Side-chain swaps in a minibinder against flavodoxin

Our target is flavodoxin from Eubacteriales: MEVKMKKLVVYYSLEGNTQLIAEAMAKAIGADILVLNPQNEMKSKGFSKYLWGGTQVMMKKLPLLQPLIHDATAYDLILIGTPVWAWTYAPPLGTFFSQVDLKDKQIGLFSCHGGQNGKTFEKMRQILDKNIFLGEIDFFEPLKNQKPEQVEKASKWAREIEVKASY

We start from this minibinder: SANDTMRAYIAELKSIMAKLDPDSEEDMKALMAFLFKVDKHKKDNNVDPSLIKEFKDIAEDYLKKEPGFNF

Here is the predicted structure of the unmutated complex.
């Protein structure tokens, strides 16, 4: 029987920054993709999204998600990505963590931010503390800033994490 | 006037941003409450669009850089 490492990229994205990075990573290492899709998502433009997003974080909202199309517990290497909202991960990740009990998985973390990462990875590590962390990487507004270079950065990092997971 | 109130909000925003402790849940709640108050004033009144733009530009620049917002 051949043993194969099963690889998954899990992410949430509102306007596509994290999606761009997640898709590059999944392509680079041949991973399945699990998109976290809130059932009720604000489609506001402009400044209102900061009010809505900030409120969701402050209230520690756990938005309902569309059914998850992959069982993350069936995977060996899991890359988990989030935009940064108010110094931390976005609320859909909170729902994912509450619904899926990940133990003894090899995990990489990634984020997209507008200027700094805050406590995003610290808080994710606290929730996922029964797992093995292989690395963390952040991206500065990849849709707007050096997009091809940030896509290559994502692809290279994902391949490096895959090598670490093999050992 | 509606415009004078908006100018005062711009000054208040700058003061809040200079003093905000990003590790303080209380400071974050106060910032969000303030931003909702300004949004309501803008919606309920005839405010000069240039003042609205000034507030928006300052607030967005801060919210991207310090709380790190990216969508």
């Amino acid at each position: 029987m051949e043993v194969k490492m099963k690889k998954l990229v899990v992410y949430y994205s509102l306007e596509g920054n994290t999606q761009l990075i997640a898709e590059a990573m999944a392509k680079a290492i041949g991973a399945d993709i699990l998109v976290l899709n809130p059932q009720n998502e604000m489609k506001s433009k402009g400044f209102s999204k900061y009010l809505w997003g900030g409120t969701q974080v402050m209230m520690k909202k756990l938005p309902l998600l569309q059914p998850l199309i992959h069982d993350a517990t069936a995977y060996d290497l899991i890359l988990i990505g989030t935009p940064v909202w108010a110094w931390t991960y976005a609320p859909p990740l909170g729902t994912f963590f509450s619904q899926v009990d990940l133990k003894d998985k090899q995990i990489g973390l990634f984020s997209c931010h507008g200027g700094q990462n805050g406590k995003t990875f610290e808080k994710m590590r606290q929730i996922l503390d029964k797992n093995i962390f292989l690395g963390e990487i952040d991206f500065f507004e990849p849709l707007k800033n050096q997009k091809p270079e940030q896509v290559e950065k994502a692809s290279k990092w994902a391949r490096e994490i895959e090598v670490k997971a093999s050992y | 006037s509606a415009n004078d109130t908006m100018r005062a909000y711009i000054a208040e925003l700058k003061s809040i941003m200079a003093k905000l402790d990003p590790d303080s849940e209380e400071d974050m709640k106060a910032l969000m409450a303030f931003l909702f108050k300004v949004d309501k004033h803008k919606k309920d009144n005839n405010v000069d669009p240039s003042l609205i733009k000034e507030f928006k530009d300052i607030a967005e620049d801060y919210l991207k850089k310090e709380p790190g917002f990216n969508f």

Nothing here is measured in an experiment; both the structures and the effects on binding are computational predictions.

1. We begin with K65N, in the binder's third helix. Versus the starting design, our first baseline, this variant is predicted to be a far weaker binder. Lys65 only grazes the target's Gly114, Gly115 and Gln116, and the variant cannot be placed reliably, so the contacts do not explain the loss. Asparagine is a poor helix former and may unsettle this part of the binder.

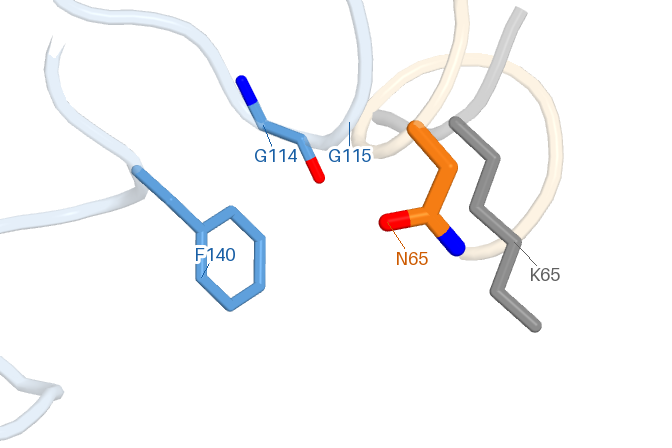
K65N laid onto the baseline pose, with the old side chain in gray, the new one in orange, and target Gly114, Gly115 and Phe140 in blue. Each close-up shows one of several predicted models, with close polar atoms joined by dashes; the description keeps to bonds found in a majority of the models.

2. L63V, in the same helix, greatly weakens predicted binding. Leu63 rests against the target's Phe47 and Tyr50, while the valine variant has no dependable pose. Valine is shorter and branches right beside the backbone, so it probably fits these rings less well.

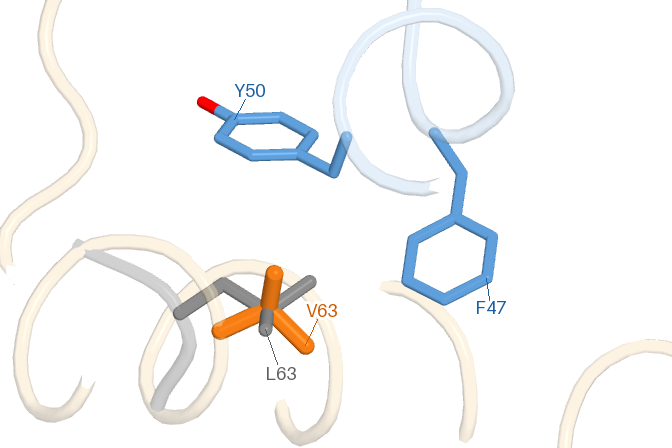
L63V beside target Phe47 and Tyr50.

3. With D23R, in the loop before helix 2, the binder is expected to hold the target less firmly. Asp23 forms a salt bridge with target Lys119. We cannot say where the arginine variant sits, but putting a positive charge opposite a lysine plausibly turns attraction into repulsion. The starting design remains the baseline.

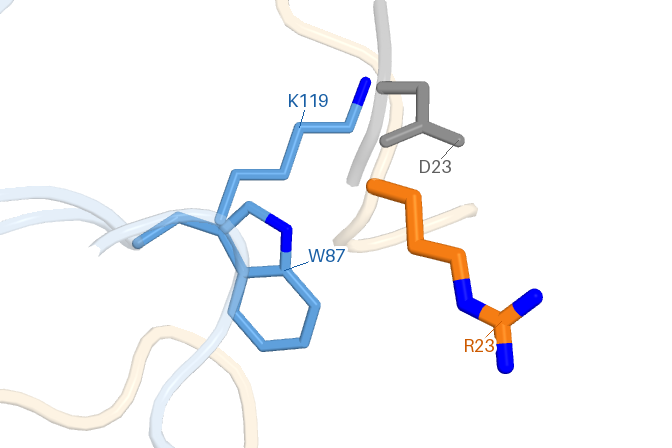
D23R with target Trp87 and Lys119.

4. Now take M28Q, in helix 2. Versus the baseline, this variant is predicted to be much the stronger binder. Met28 lies against target Trp87; Gln28 keeps that contact and also reaches target Met58. Elsewhere, binder Phe36 picks up target Thr55, while binder Leu35 leaves target Phe47. Glutamine is about as long as methionine, and its polar tip may better suit a partly exposed spot. We carry M28Q forward.

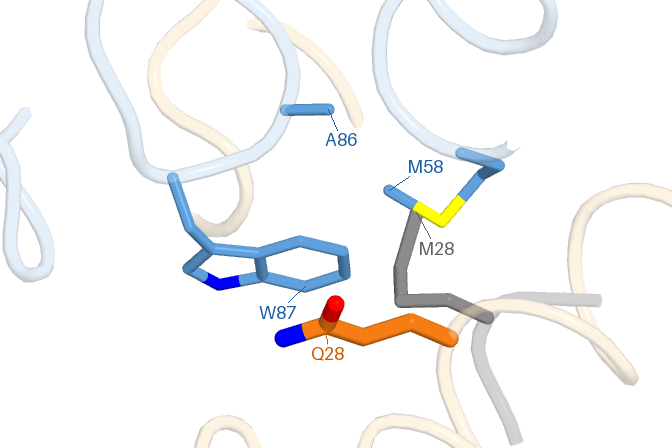
M28Q among target Met58, Ala86 and Trp87.

5. N70M, in the binder's tail, sharply weakens computed binding. Asn70 nestles against the target's Asn17, Cys112 and His113, and its backbone hydrogen-bonds to Val84 and Trp85. Met70 merely brushes those last two, and the salt bridge from binder Asp23 to target Lys119 goes as other contacts shift. A longer, nonpolar side chain apparently keeps the tail from seating, so we keep asparagine.

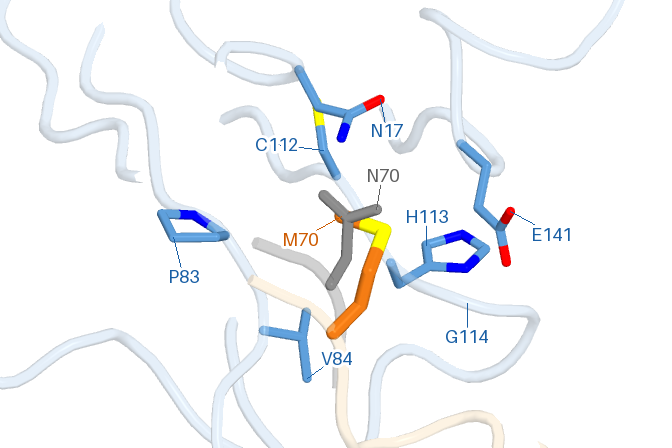
N70M with target Asn17, Val84, Cys112 and His113.

6. With M32F, in helix 2, the binder is predicted to hold the target far more firmly. In the baseline, Met32 touches target Leu51 and Gly54. Phe32 keeps Gly54 and trades Leu51 for Met58 and Ala86, while binder Lys64 gains contact with target Tyr50. Glycine leaves the surface of the target helix open, and a broad, rigid ring probably covers it better than a flexible chain. M32F joins M28Q in the baseline.

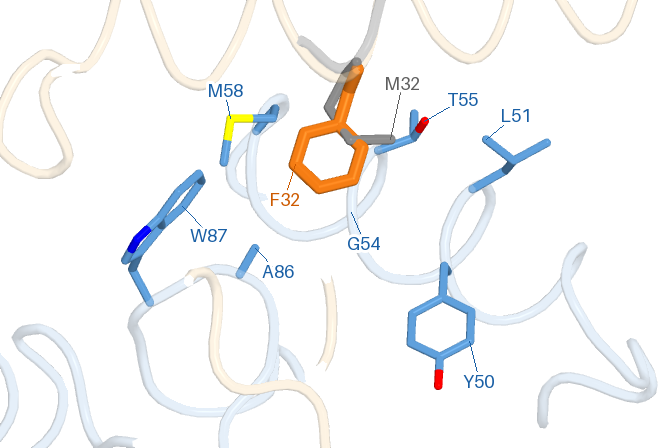
M32F facing target Leu51, Gly54, Met58 and Ala86.

7. The next swap is K64R, in helix 3. Versus the baseline, this is predicted to be about an equally good binder. Both side chains touch target Tyr50 and Gly114, and the backbone hydrogen bond to Gly115 stays. Arg64 adds a salt bridge to target Glu141 and avoids lysine's close approach to target Lys144. That sounds favorable, but charges exposed to water often contribute little, which may be the case here. Lys64 stays.

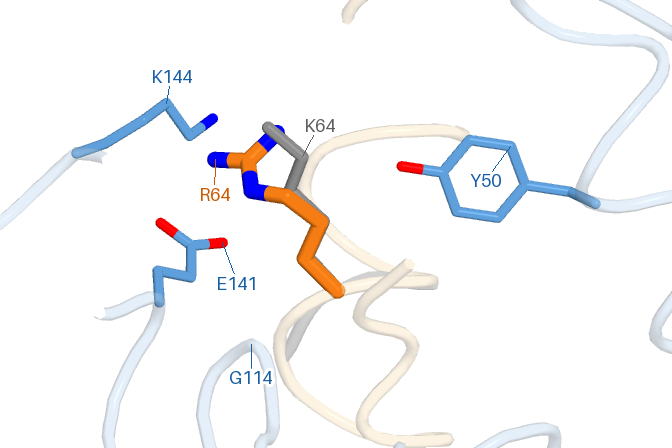
K64R with target Tyr50, Gly114, Glu141 and Lys144.

8. F36A, in helix 2, leaves modelled binding essentially unchanged. Phe36 covers target Leu51 and Thr55, whereas Ala36 hardly reaches Leu51, and binder Leu35 loses touch with that residue too. The ring seems dispensable, a reminder that a contact need not contribute much. The baseline keeps Phe36 at this step.

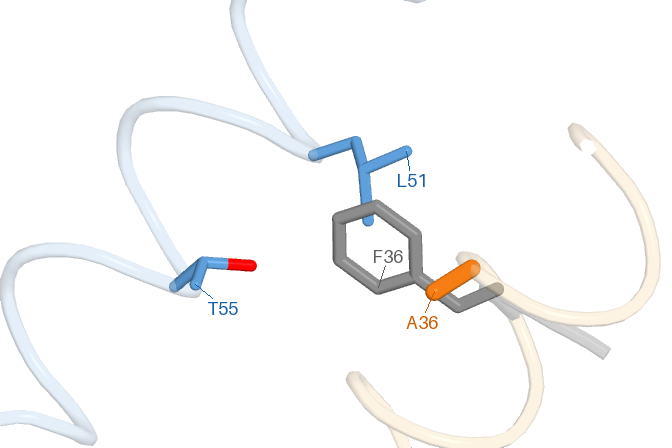
F36A beside target Leu51 and Thr55.

9. With F71S, at the tip of the tail, the binder is expected to hold on far less firmly. Phe71 sits among the target's Leu14, Glu15, Lys49, Tyr50 and Trp85, with a backbone hydrogen bond to Glu15. The serine variant yields no trustworthy complex. A small polar group presumably cannot fill a site lined by rings and the greasy parts of side chains, and we drop the swap.

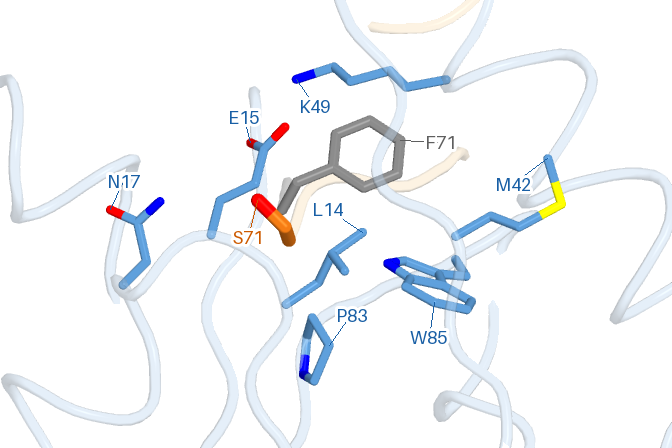
F71S with target Leu14, Glu15, Lys49 and Trp85.

10. Back in helix 3, we have L63I. Versus the baseline, this variant is computed to be a far weaker binder. Ile63 meets target Phe47 and Tyr50 just as Leu63 does, so the contacts alone offer no explanation. Isoleucine does share valine's branching beside the backbone, which suggests that shape or helix preference matters here beyond hydrophobicity. We keep leucine.

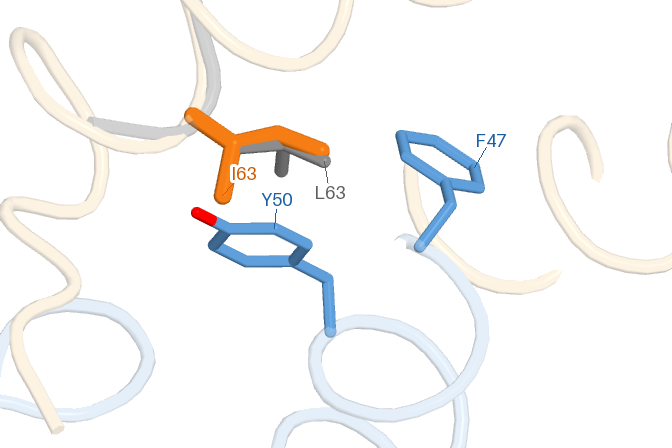
L63I against target Phe47 and Tyr50.

11. Q28R and L35Q in helix 2, together with E60I in helix 3, greatly weaken predicted binding. In the baseline, Gln28 touches target Met58 and Trp87, Leu35 touches target Leu51, and Glu60 lies along target Phe47 and Tyr50, hydrogen-bonding to the tyrosine. The variant's placement is uncertain. An added charge, a lost hydrophobic side chain or a lost hydrogen-bond partner could each be responsible, and none of these swaps goes forward.

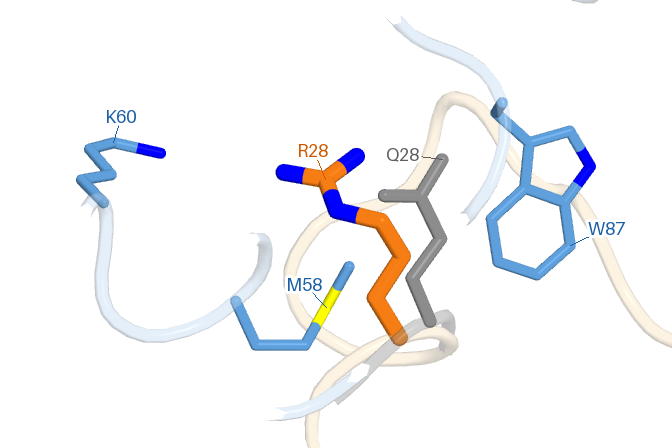
Q28R laid onto the baseline pose, near target Met58, Lys60 and Trp87.

12. With F71L, the binder is predicted to hold the target less firmly. Leu71 reaches the same target residues as Phe71 and even adds a backbone hydrogen bond to target Leu14. However, binder Leu35 loses target Leu51, and binder Lys64 loses target Tyr50. The penalty is milder than with serine, suggesting that hydrophobic bulk does part of the job and an aromatic ring does it better. Phe71 stays.

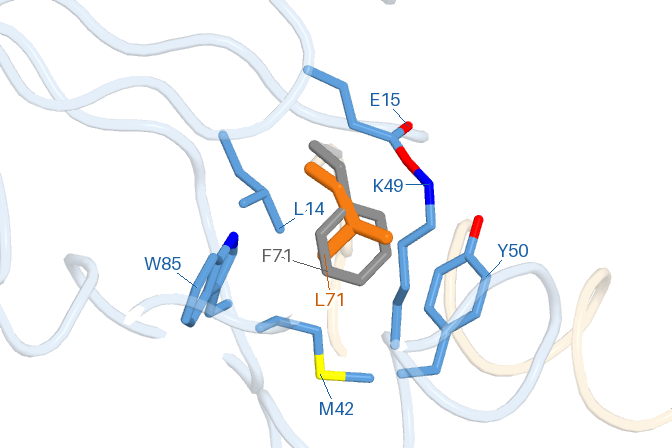
F71L among target Leu14, Glu15, Lys49, Tyr50 and Trp85.

13. D23R comes up again, now alongside Gln28 and Phe32. Versus this baseline, the variant is predicted to be much the weaker binder. Arg23 only skims target Lys119, where Asp23 makes a salt bridge. Binder Glu25 also loses its bridge to target Lys60, and binder Lys64 its contact with target Gly114. This agrees with step 3: the loop seems to need negative charge facing these lysines, so we keep aspartate.

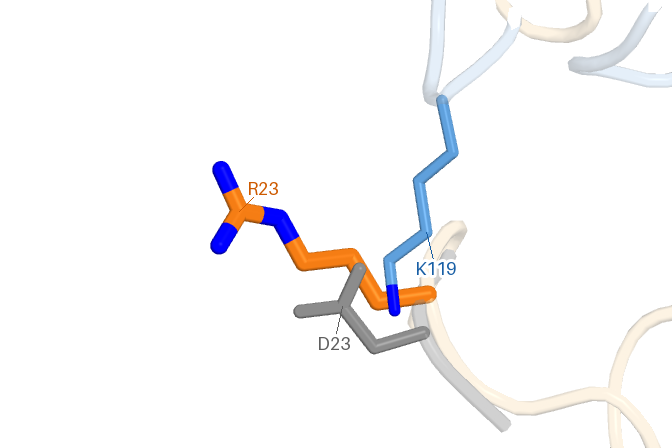
D23R opposite target Lys119.

14. The loop swaps L20A and D23S, combined with F36L in helix 2, strongly weaken modelled binding. Ala20 gives up leucine's contact with target Trp87, and Ser23 touches that ring in place of bridging to target Lys119. Leu36 still covers target Leu51 and Thr55. Other losses include binder Gln28's contact with Trp87 and binder Phe32's with target Ala86. Since position 36 tolerates alanine, the loop swaps are the likelier cause, though neither is isolated. The baseline stands.

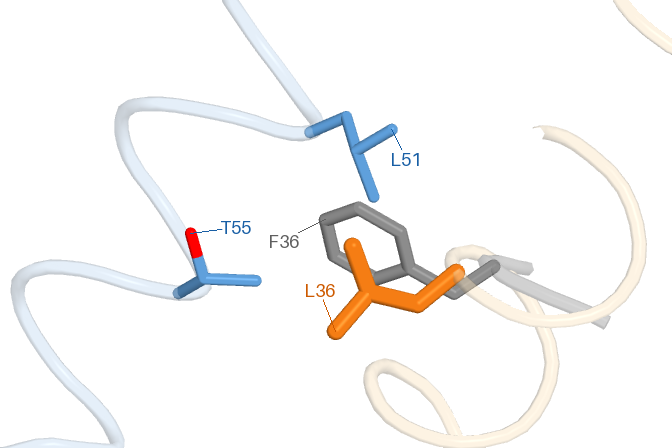
F36L beside target Leu51 and Thr55.

15. With L31A in helix 2, plus G68N and F69Y in the tail, the binder's predicted hold is far looser. Leu31 scarcely meets target Trp87. Gly68 and Phe69 both make backbone hydrogen bonds to target Gly114, and the Phe69 ring lies among target Tyr50, Gly53, Trp85 and Ala86. The variant has no reliable pose. The tail may need glycine's flexibility or lack room for a hydroxyl, or Leu31 may support the fold. We adopt none of them.

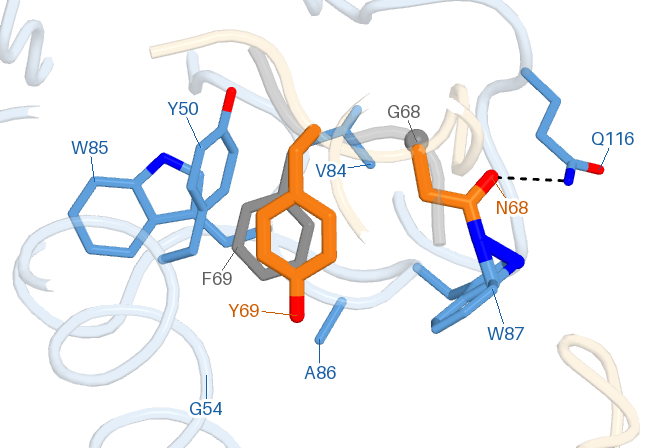
F69Y and G68N with target Tyr50, Trp85, Ala86 and Gln116.

16. Next is P67Y, at the end of helix 3. Versus the baseline, this variant is expected to be a far weaker binder. Pro67 fits against target Ala86 and Trp87. Tyr67 keeps Ala86 and the backbone hydrogen bond to Trp87, but no longer presses against the tryptophan. Binder Leu20 and Gln28 lose Trp87 as well, although binder Asp23 gains it. The bulky ring probably disturbs the cluster around that residue, and we set the swap aside.

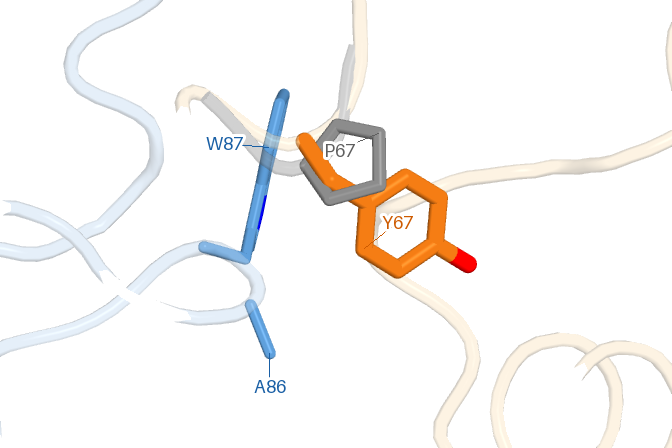
P67Y next to target Ala86 and Trp87.

17. E66P in helix 3, with F69M and F71S in the tail, severely weakens predicted binding. The binder adopts a different pose. Glu66's hydrogen bonds to target Trp87 and Gln116 disappear, and Pro66 and Met69 simply lean on Gln116. Ser71 finds no lasting partner, so the contacts of both phenylalanines with target Tyr50 and Trp85 are gone. F71S alone is very costly in step 9 and could suffice here; the other swaps' share is unknown. The baseline is unchanged.

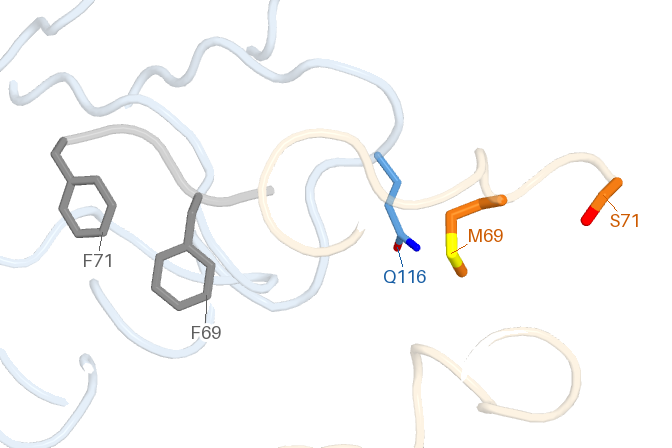
F71S and F69M near target Gln116, with the baseline binder laid onto the new pose.

18. With F36A and K42M in helix 2, and P67A in helix 3, the binder is predicted to hold the target more firmly. Lys42 has no stable target contact, but Met42 reaches target Phe47. Binder Leu35 shifts from target Leu51 to that same ring, while binder Leu63 leaves it. Ala67 loses target Ala86 yet keeps both packing and backbone bonding with Trp87, and Ala36 just grazes Leu51. Binder Glu25 gains a salt bridge to target Lys123, and binder Glu60 loses its hydrogen bond to target Tyr50. Better hydrophobic cover for Phe47 is a plausible reason, but only F36A has been tried alone, with no clear effect, so we cannot assign the credit. All three swaps are kept.

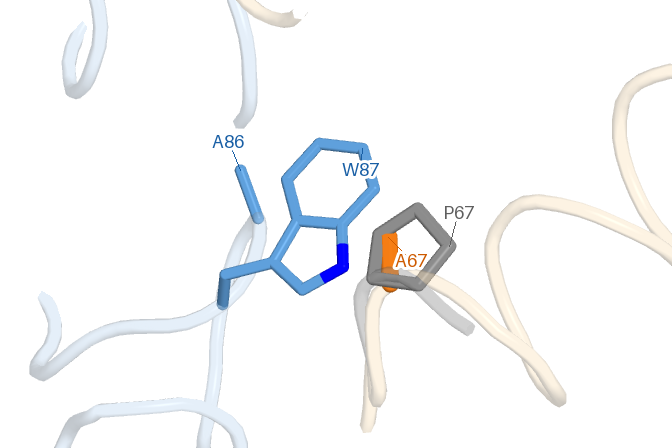
P67A next to target Ala86 and Trp87.

The best design of the series carries M28Q, M32F, F36A, K42M and P67A. It is predicted to bind far better than the start, and its interface is modelled with confidence. Here is its sequence: SANDTMRAYIAELKSIMAKLDPDSEEDQKALFAFLAKVDKHMKDNNVDPSLIKEFKDIAEDYLKKEAGFNF

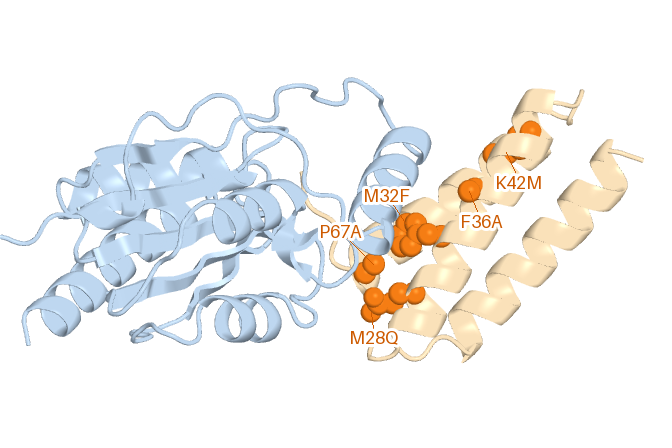
The whole final complex, with the target in pale blue, the binder in pale orange, and side chains that differ from the start as orange spheres.

So what does this flavodoxin want from a binder? The predictions favor a tail that hydrogen-bonds through its backbone to the target's Glu15, Val84, Trp85 and Gly114. That tail has a compact, polar Asn70 and an aromatic Phe71, with Gly68 and Phe69 also worth keeping, though they change only in combinations.

Along the binder's helices, the predictions favor phenylalanine at 32 over target Gly54 and Met58, glutamine at 28 between target Met58 and Trp87, and leucine at 63 against target Tyr50. Methionine at 42, beside target Phe47, and a small alanine at 67, beside target Trp87, are favored as part of a set. Binder position 23 does best with aspartate facing target Lys119. There is more freedom at 36, which can shrink to alanine, and at 64, which takes lysine or arginine.

The predictions disfavor arginine at binder position 23, valine or isoleucine at 63, asparagine at 65, a bulky tyrosine at 67, methionine at 70, and giving up the ring at 71.